# Editing a helical minibinder against ArsD

ArsD is a bacterial metallochaperone that delivers arsenite to an efflux pump. The site studied here was a largely helical surface, with exposed nonpolar side chains bordered by charged residues and loops.

Target sequence: MARLEIFEPARCCPSGVCGTNIDQGLVQFTADLEWVKSRGVEVERYNLAQQPDKFVQSEPVKNAMALAGDKCLPIILADGRIVAQNTYPDRSILARLAGLATE

Starting binder, 88 residues: EDEDDDDDLNKILLKIIIKVIIKRIKDQSDDDDDDEDVVEDLEKIYHKLKSGSLDNLEEVKDELKELAEEHPEFKEELEILLKVLEVL

Computed backbone of the complex, before any changes:
């Protein structure tokens, strides 16, 4: 099983809920990450507005952002390697990126 | 050679991060006078980082600490930026 780190773009609030505005795709992604965690996968989430120090400390994320700005976000690392950019993968893809047996 | 490339990458990220922090400050303060002074000082700090070598970093950290003391209403945001500078 891989360890996942998700580097997300800045949001007006950490949960993706801004007053009455709810990002349904982000809510689903959060639920899918919780499912992945329940399978024993270590998952860390970082937000550019809350933990920008984590972005600077990650060489792959730093290089990707230097080329594309925040347009490359979200970035998902599996064991320190970029496995997804600019997309919130669905549950089945997250399971594969984490190295979970789905078959 | 690689060090010069790292400095350029760090400066690019700092530009992005400072813009994010400035946006947080502006979003809290609905365009009153308090946020304009802090934003102007943050832009001056950014220009020092962009124009200087890495030797300016400790001076900039001290300036940022003083700014956070002057503006306790934005201390959280300014300390987030300080934390970034500490890991460069």
């Amino acid at each position: 099983m891989a360890r996942l780190e998700i580097f997300e773009p800045a949001r007006c609030c950490p949960s993706g809920v801004c007053g009455t505005n709810i990002d349904q795709g982000l809510v689903q992604f959060t639920a899918d990450l919780e499912w992945v965690k329940s399978r024993g996968v270590e998952v860390e989430r970082y937000n550019l507005a809350q933990q920008p120090d984590k972005f600077v400390q990650s060489e792959p994320v730093k290089n990707a952002m230097a080329l594309a700005g925040d347009k490359c976000l979200p970035i998902i690392l599996a064991d320190g390697r970029i496995v997804a950019q600019n997309t919130y993968p669905d549950r089945s893809i997250l399971a594969r990126l984490a190295g979970l047996a789905t078959e | 050679e690689d060090e010069d490339d790292d400095d350029d990458l760090n400066k690019i990220l700092l530009k992005i991060i400072i813009k994010v922090i400035i946006k947080r400050i502006k979003d809290q303060s609905d365009d009153d006078d308090d946020d304009e002074d802090v934003v102007e000082d943050l832009e001056k700090i950014y220009h020092k980082l962009k124009s200087g070598s890495l030797d300016n970093l400790e001076e900039v950290k001290d300036e940022l600490k003083e700014l956070a003391e002057e503006h306790p209403e934005f201390k959280e945001e300014l300390e987030i930026l300080l934390k970034v500078l500490e890991v460069l």

Every structure and binding outcome described here came from computation, and none from experiment.

In the starting model, binder helix 1 laid L9, I12, L13, I16, I17 and V20 across the target, from A66 past P52 to the loop residues A10, L48 and A49. Binder N10 and R24 hydrogen-bonded to target K62 and the A49 backbone, respectively. Binder helix 4 and the terminal L88 covered target P52, D53, V56 and Q57. This design served as the first lead.

## D6E, I12L and L13F

Predicted binding was greatly reduced by D6E, I12L and L13F. In the current lead, binder D6 lay near the like-charged target E59, while I12 and L13 both touched target A66. The mutant could not be placed reliably, so its contacts offered no explanation.

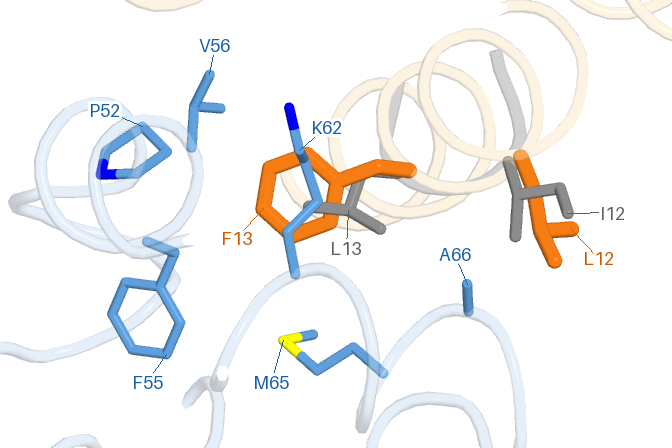
Binder edits L13F and I12L near target V56, K62, M65 and A66, with old side chains gray, new ones orange and target residues blue. Dashes in these pictures mark polar contacts in a single prediction; the description keeps to bonds found in a majority of the models.

## L13F

L13F alone was predicted to be strongly deleterious. Leucine had nestled among target V56, K62, M65 and A66, whereas the ring reached F55 and left A66. Farther along helix 1, I17 lost target P52 and R24 lost its hydrogen bond, suggesting that the bulkier side chain fitted poorly.

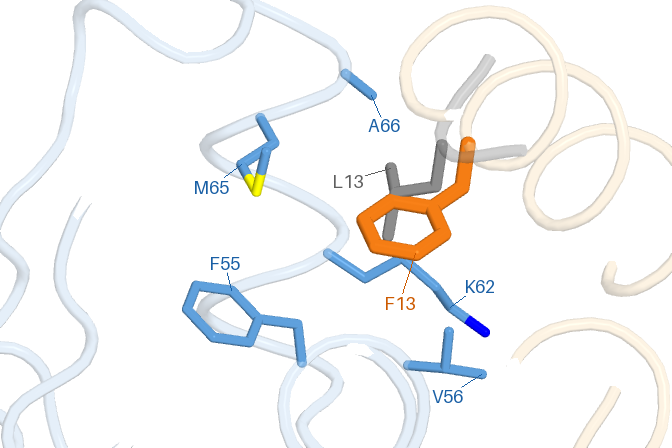
Binder L13F among target F55, V56, K62, M65 and A66.

## L9I, K23R and I80V

Predicted binding was improved by L9I, K23R and I80V, and this mutant became the current lead. Binder I9 kept the contact with target A66 and added K62, whose long aliphatic stem can support hydrophobic packing. Binder V80 still met target P52, and position 23 had no stable partner before or after. L9I was a plausible contributor, but no mutant isolated it.

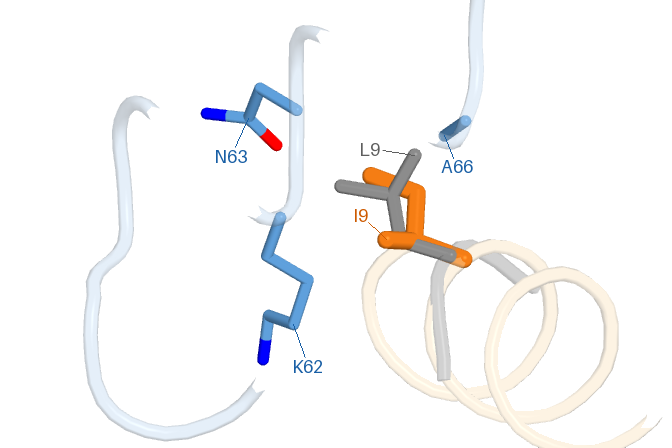
Binder L9I beside target K62, N63 and A66.

## I12V, V20W and K83R

Together, I12V, V20W and K83R were predicted to be highly deleterious. The shorter V12 left target A66 and only grazed M65 and G69. Binder W20 traded target L48 for R11, R83 disengaged from target D53, and L13 lost target K62 and A66. The large indole may have unsettled helix 1, though the other edits could also have contributed.

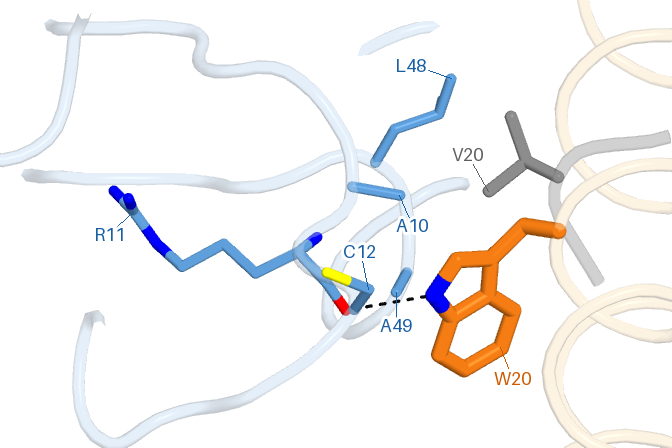
Binder V20W near target A10, R11, L48 and A49.

## I17F, D27M and Q28S

With I17F, D27M and Q28S, predicted binding was sharply reduced. Of these positions, only 17 had made steady contact, against target P52. Crowding by the ring was a possible cause, but there was no dependable model of the complex to check.

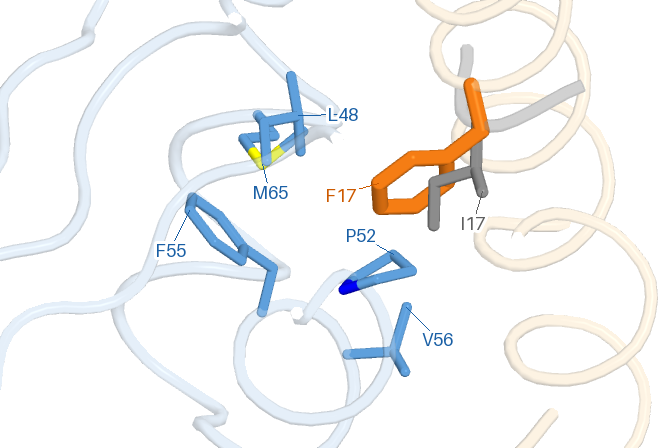
Binder I17F near target L48, P52, F55 and M65.

## N10Y, L13I and I17Y

The N10Y, L13I and I17Y mutant had much reduced predicted binding. It replaced the amide that bonded to target K62, moved the branch point of the leucine beside target M65, and put a large ring at the position facing target P52. No reliable binding mode emerged, and these effects could not be separated.

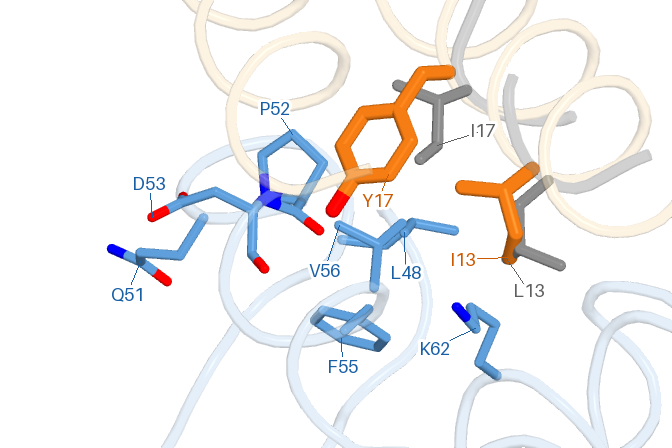
Binder L13I and I17Y, overlaid on the earlier design's pose, near target P52, F55, V56 and K62.

## I9Q, Q28I and V84L

I9Q, Q28I and V84L were predicted to be strongly deleterious. Binder Q9 retained its packing and added a hydrogen bond to target N63, while position 28 stayed off the interface. Binder L84 kept target V56 but lost P52 and D53, and binder R24 lost its bond to the target backbone. The new polar contact apparently did not offset these losses.

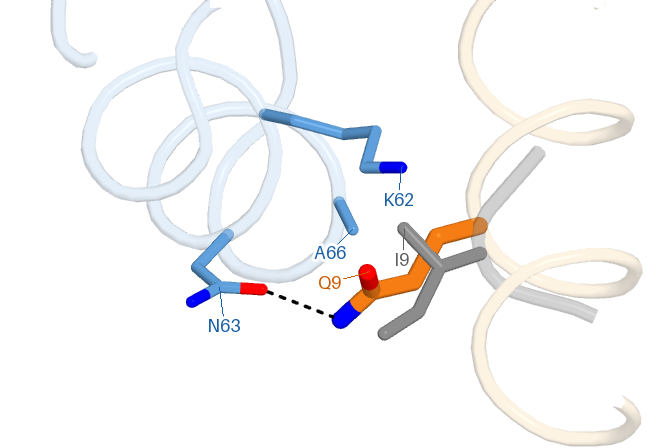
Binder I9Q beside target K62, N63 and A66.

## L88M

L88M was predicted to be beneficial and joined L9I, K23R and I80V in the current lead. Both side chains rested against target V56, and the only contact change was that binder I16 lost target M65. Flexible methionine may fit better at the chain's end, but the contacts did not explain the gain.

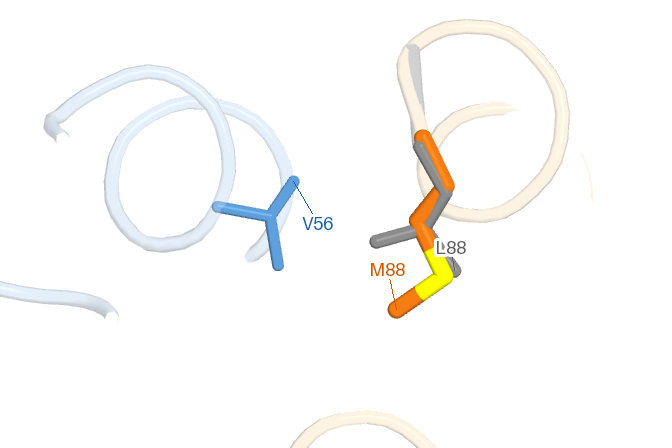
Binder L88M next to target V56.

## D6E, L13F and I16A

Predicted binding was greatly reduced with D6E, L13F and I16A. Binder E6 brought its negative charge near target E59, F13 again exchanged target A66 for F55, and the small A16 only brushed target M65 and G69. The binder shifted, breaking the hydrogen bond from R24. L13F had been costly alone and may have accounted for much of this.

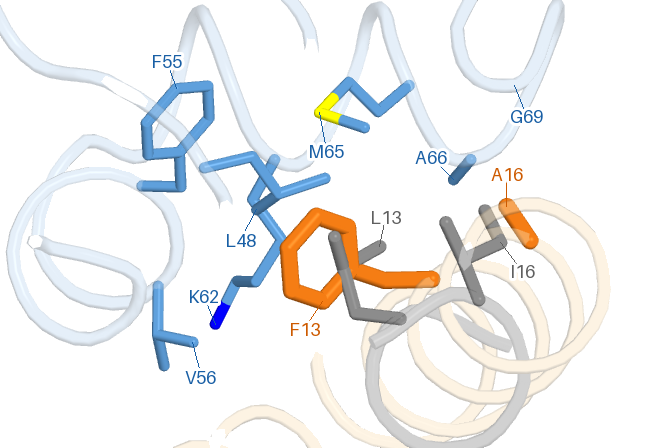
Binder L13F and I16A near target F55, M65, A66 and G69.

## I9V, R24L and M88P

The combination of I9V, R24L and M88P was predicted to be severely deleterious. Binder V9 no longer reached target A66, and P88 lost target V56. Binder L24 touched target A10, but its side chain could not donate a hydrogen bond to the A49 backbone. The binder moved, perhaps because both ends of its helix 1 contact strip had loosened.

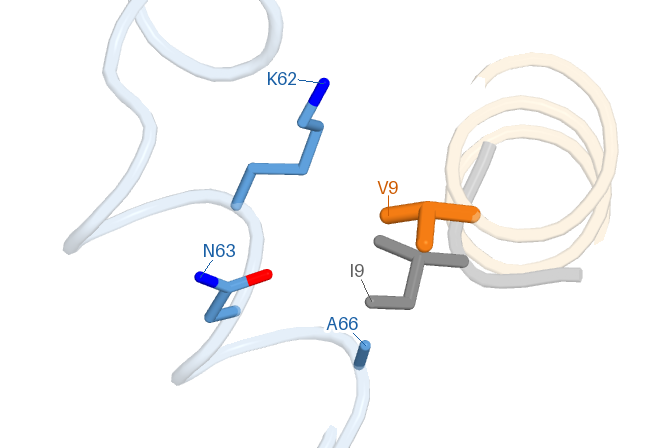
Binder I9V beside target K62, N63 and A66.

## V84A

V84A was predicted to be neutral and was not carried forward. Alanine kept target P52 but gave up D53 and V56. Meanwhile, binder V87 picked up target V56 and binder I16 regained target M65, which may have compensated for the smaller side chain.

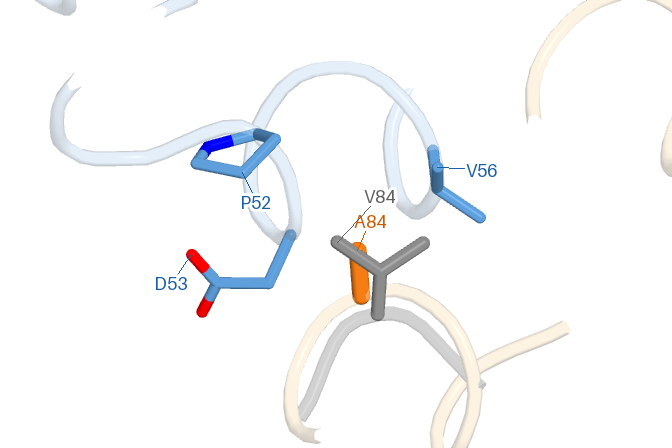
Binder V84A facing target P52, D53 and V56.

## R24M, I45A and Y46H

R24M, I45A and Y46H left predicted binding much reduced. Methionine stayed against target A49 without arginine's hydrogen bond, and binder K83 lost its salt bridge to target D53. Binder positions 45 and 46, in helix 2, had no lasting target contact, though editing them could have disturbed the binder's own packing.

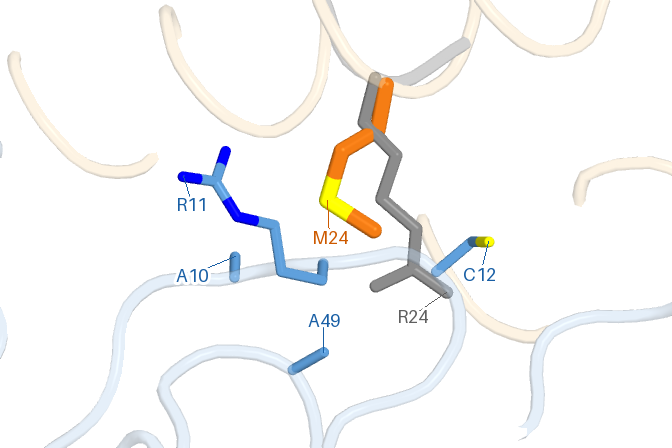
Binder R24M near target A10, R11, C12 and A49, with the old binder superposed on the new pose.

## L13M, K83Y and V84F

L13M, K83Y and V84F were predicted to be highly deleterious. Tyrosine removed the charge that had paired with target D53, phenylalanine added bulk where valine had met target P52 and V56, and methionine replaced the well-enclosed binder L13. The mutant's placement was too uncertain to assign a cause.

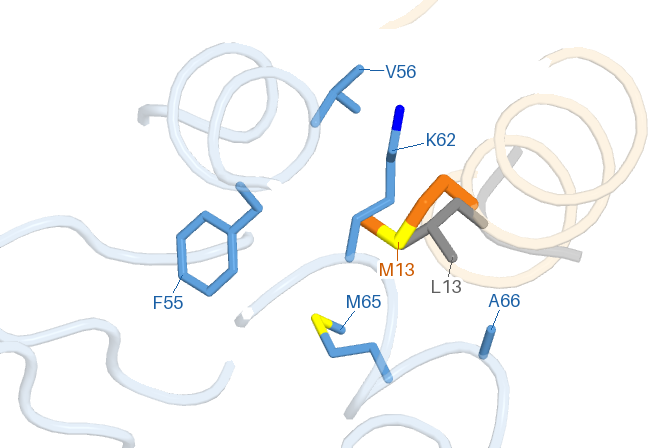
Binder L13M among target F55, V56, K62, M65 and A66.

## L13A, I16M and R24L

Predicted binding was sharply reduced by L13A, I16M and R24L. Binder A13 retained only target K62, and L24 gave up the backbone hydrogen bond for a contact with target A10. The longer M16 added target L48 and M65, but that seemed too little to replace what was lost.

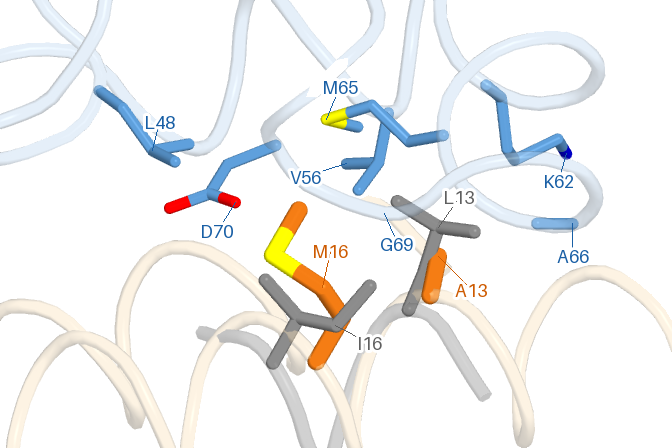
Binder L13A and I16M near target L48, K62, M65 and G69.

## L13F on the current lead

Repeated on the current lead, L13F was again predicted to be strongly deleterious. The ring once more gained target F55 at the expense of A66, and this time binder V84 lost target V56. A large penalty in both backgrounds suggested that this hollow suited leucine's shape better than a rigid ring.

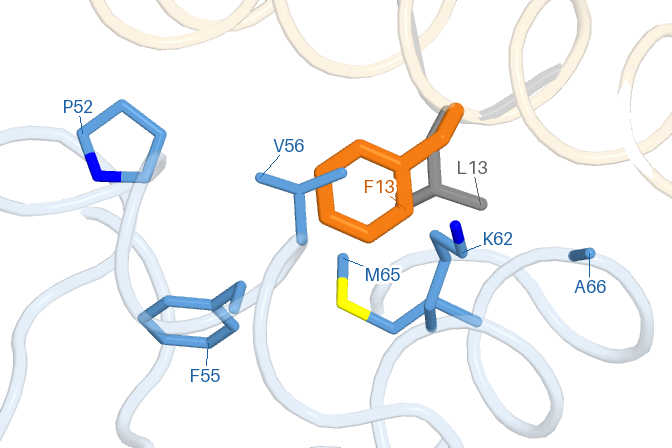
Binder L13F near target P52, F55, V56, M65 and A66.

## I17L

I17L greatly reduced predicted binding. Leucine kept target P52 and added L48, while binder V87 lost target D53. These modest changes did not explain so large an effect, although isoleucine's branching near the backbone may have mattered to the fit.

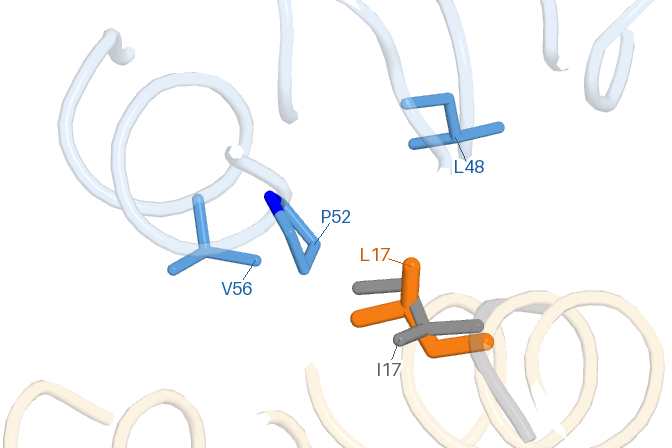
Binder I17L beside target L48, P52 and V56.

## I16F

I16F was predicted to be deleterious, though less so than I17L. The ring left target G69 for L48, M65 and D70. Binder L13 and V84 both lost target V56, which binder V87 picked up, and the K83 salt bridge broke. Accommodating the ring appeared to cost more elsewhere than it gained locally.

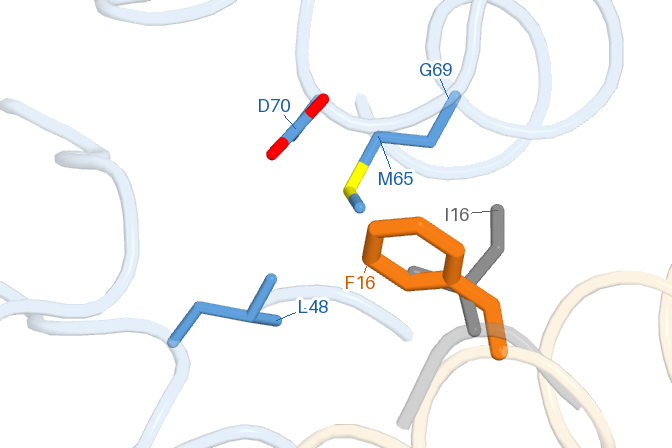
Binder I16F near target L48, M65, G69 and D70.

## I9T

Predicted binding was essentially unchanged by I9T, and the current lead kept isoleucine. Threonine preserved the contacts with target K62 and A66. Both residues are β-branched, so shape may have mattered more than hydrophobicity at this edge of the site.

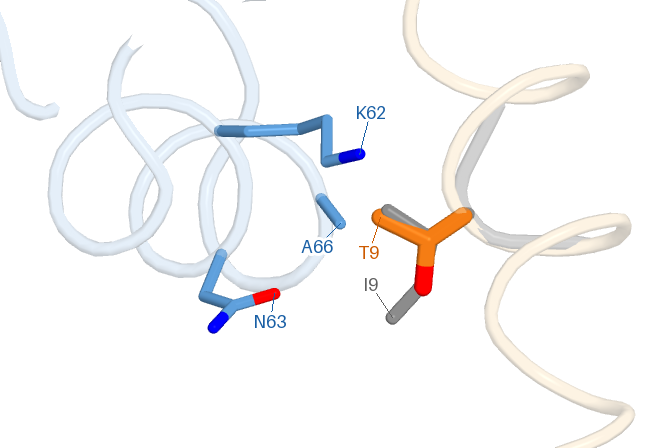
Binder I9T beside target K62, N63 and A66.

## L13A, D27L and V84I

L13A, D27L and V84I were predicted to be severely deleterious. Alanine removed most of the side chain lying between target V56 and M65, and isoleucine enlarged the one facing target P52. Binder D27 had only skimmed target C12. Lost packing at position 13 was a reasonable suspect, but the mutant gave no trustworthy complex.

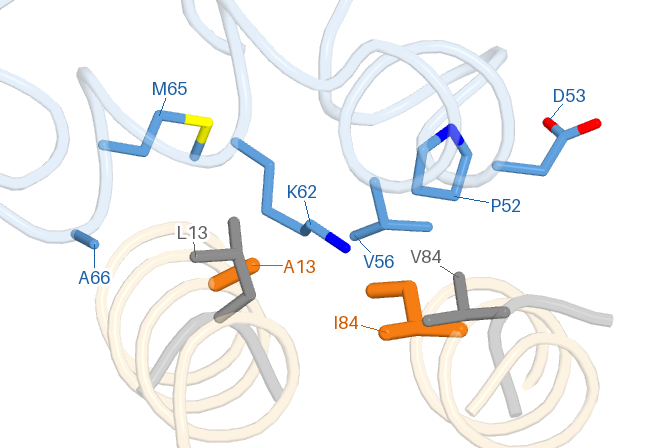
Binder L13A and V84I near target P52, D53, V56, K62 and M65.

## The final design

The best design carried L9I, K23R, I80V and L88M. Its predicted binding was greatly improved over the start, and its interface was modelled with confidence.

Final binder: EDEDDDDDINKILLKIIIKVIIRRIKDQSDDDDDDEDVVEDLEKIYHKLKSGSLDNLEEVKDELKELAEEHPEFKEELEVLLKVLEVM

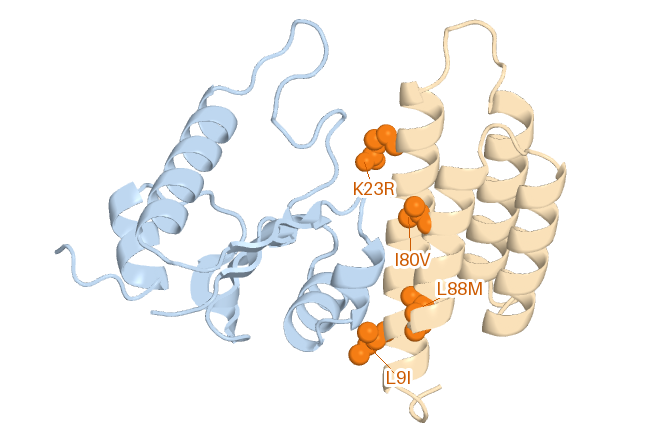
The final complex, with the target pale blue, the binder pale orange and side chains that differ from the start as orange spheres.

## What ArsD wants from a binder

The predictions favored a strip of medium-sized aliphatic side chains on binder helix 1. The clearest preferences were leucine at 13, among target V56, K62, M65 and A66, and isoleucine at 17, against target P52. Binder I12, I16 and V20 extended the strip, and position 9 accepted isoleucine or threonine. Toward the binder's C terminus, position 84 tolerated valine or alanine, and methionine was preferred to leucine at 88, beside target V56.

The favored designs also kept polar links from binder N10 to target K62, binder R24 to the target A49 backbone, and binder K83 to target D53. These positions were edited only in combinations, so their individual worth remained uncertain.

The predictions argued against phenylalanine at 13 or 16 and leucine at 17. Less directly, they disfavored aromatics at 17, 20 or 84, alanine at 13, and nonpolar replacements for R24. Reaching an extra target residue often came with losses elsewhere, so the favored side chains were those that preserved the fit of the whole interface.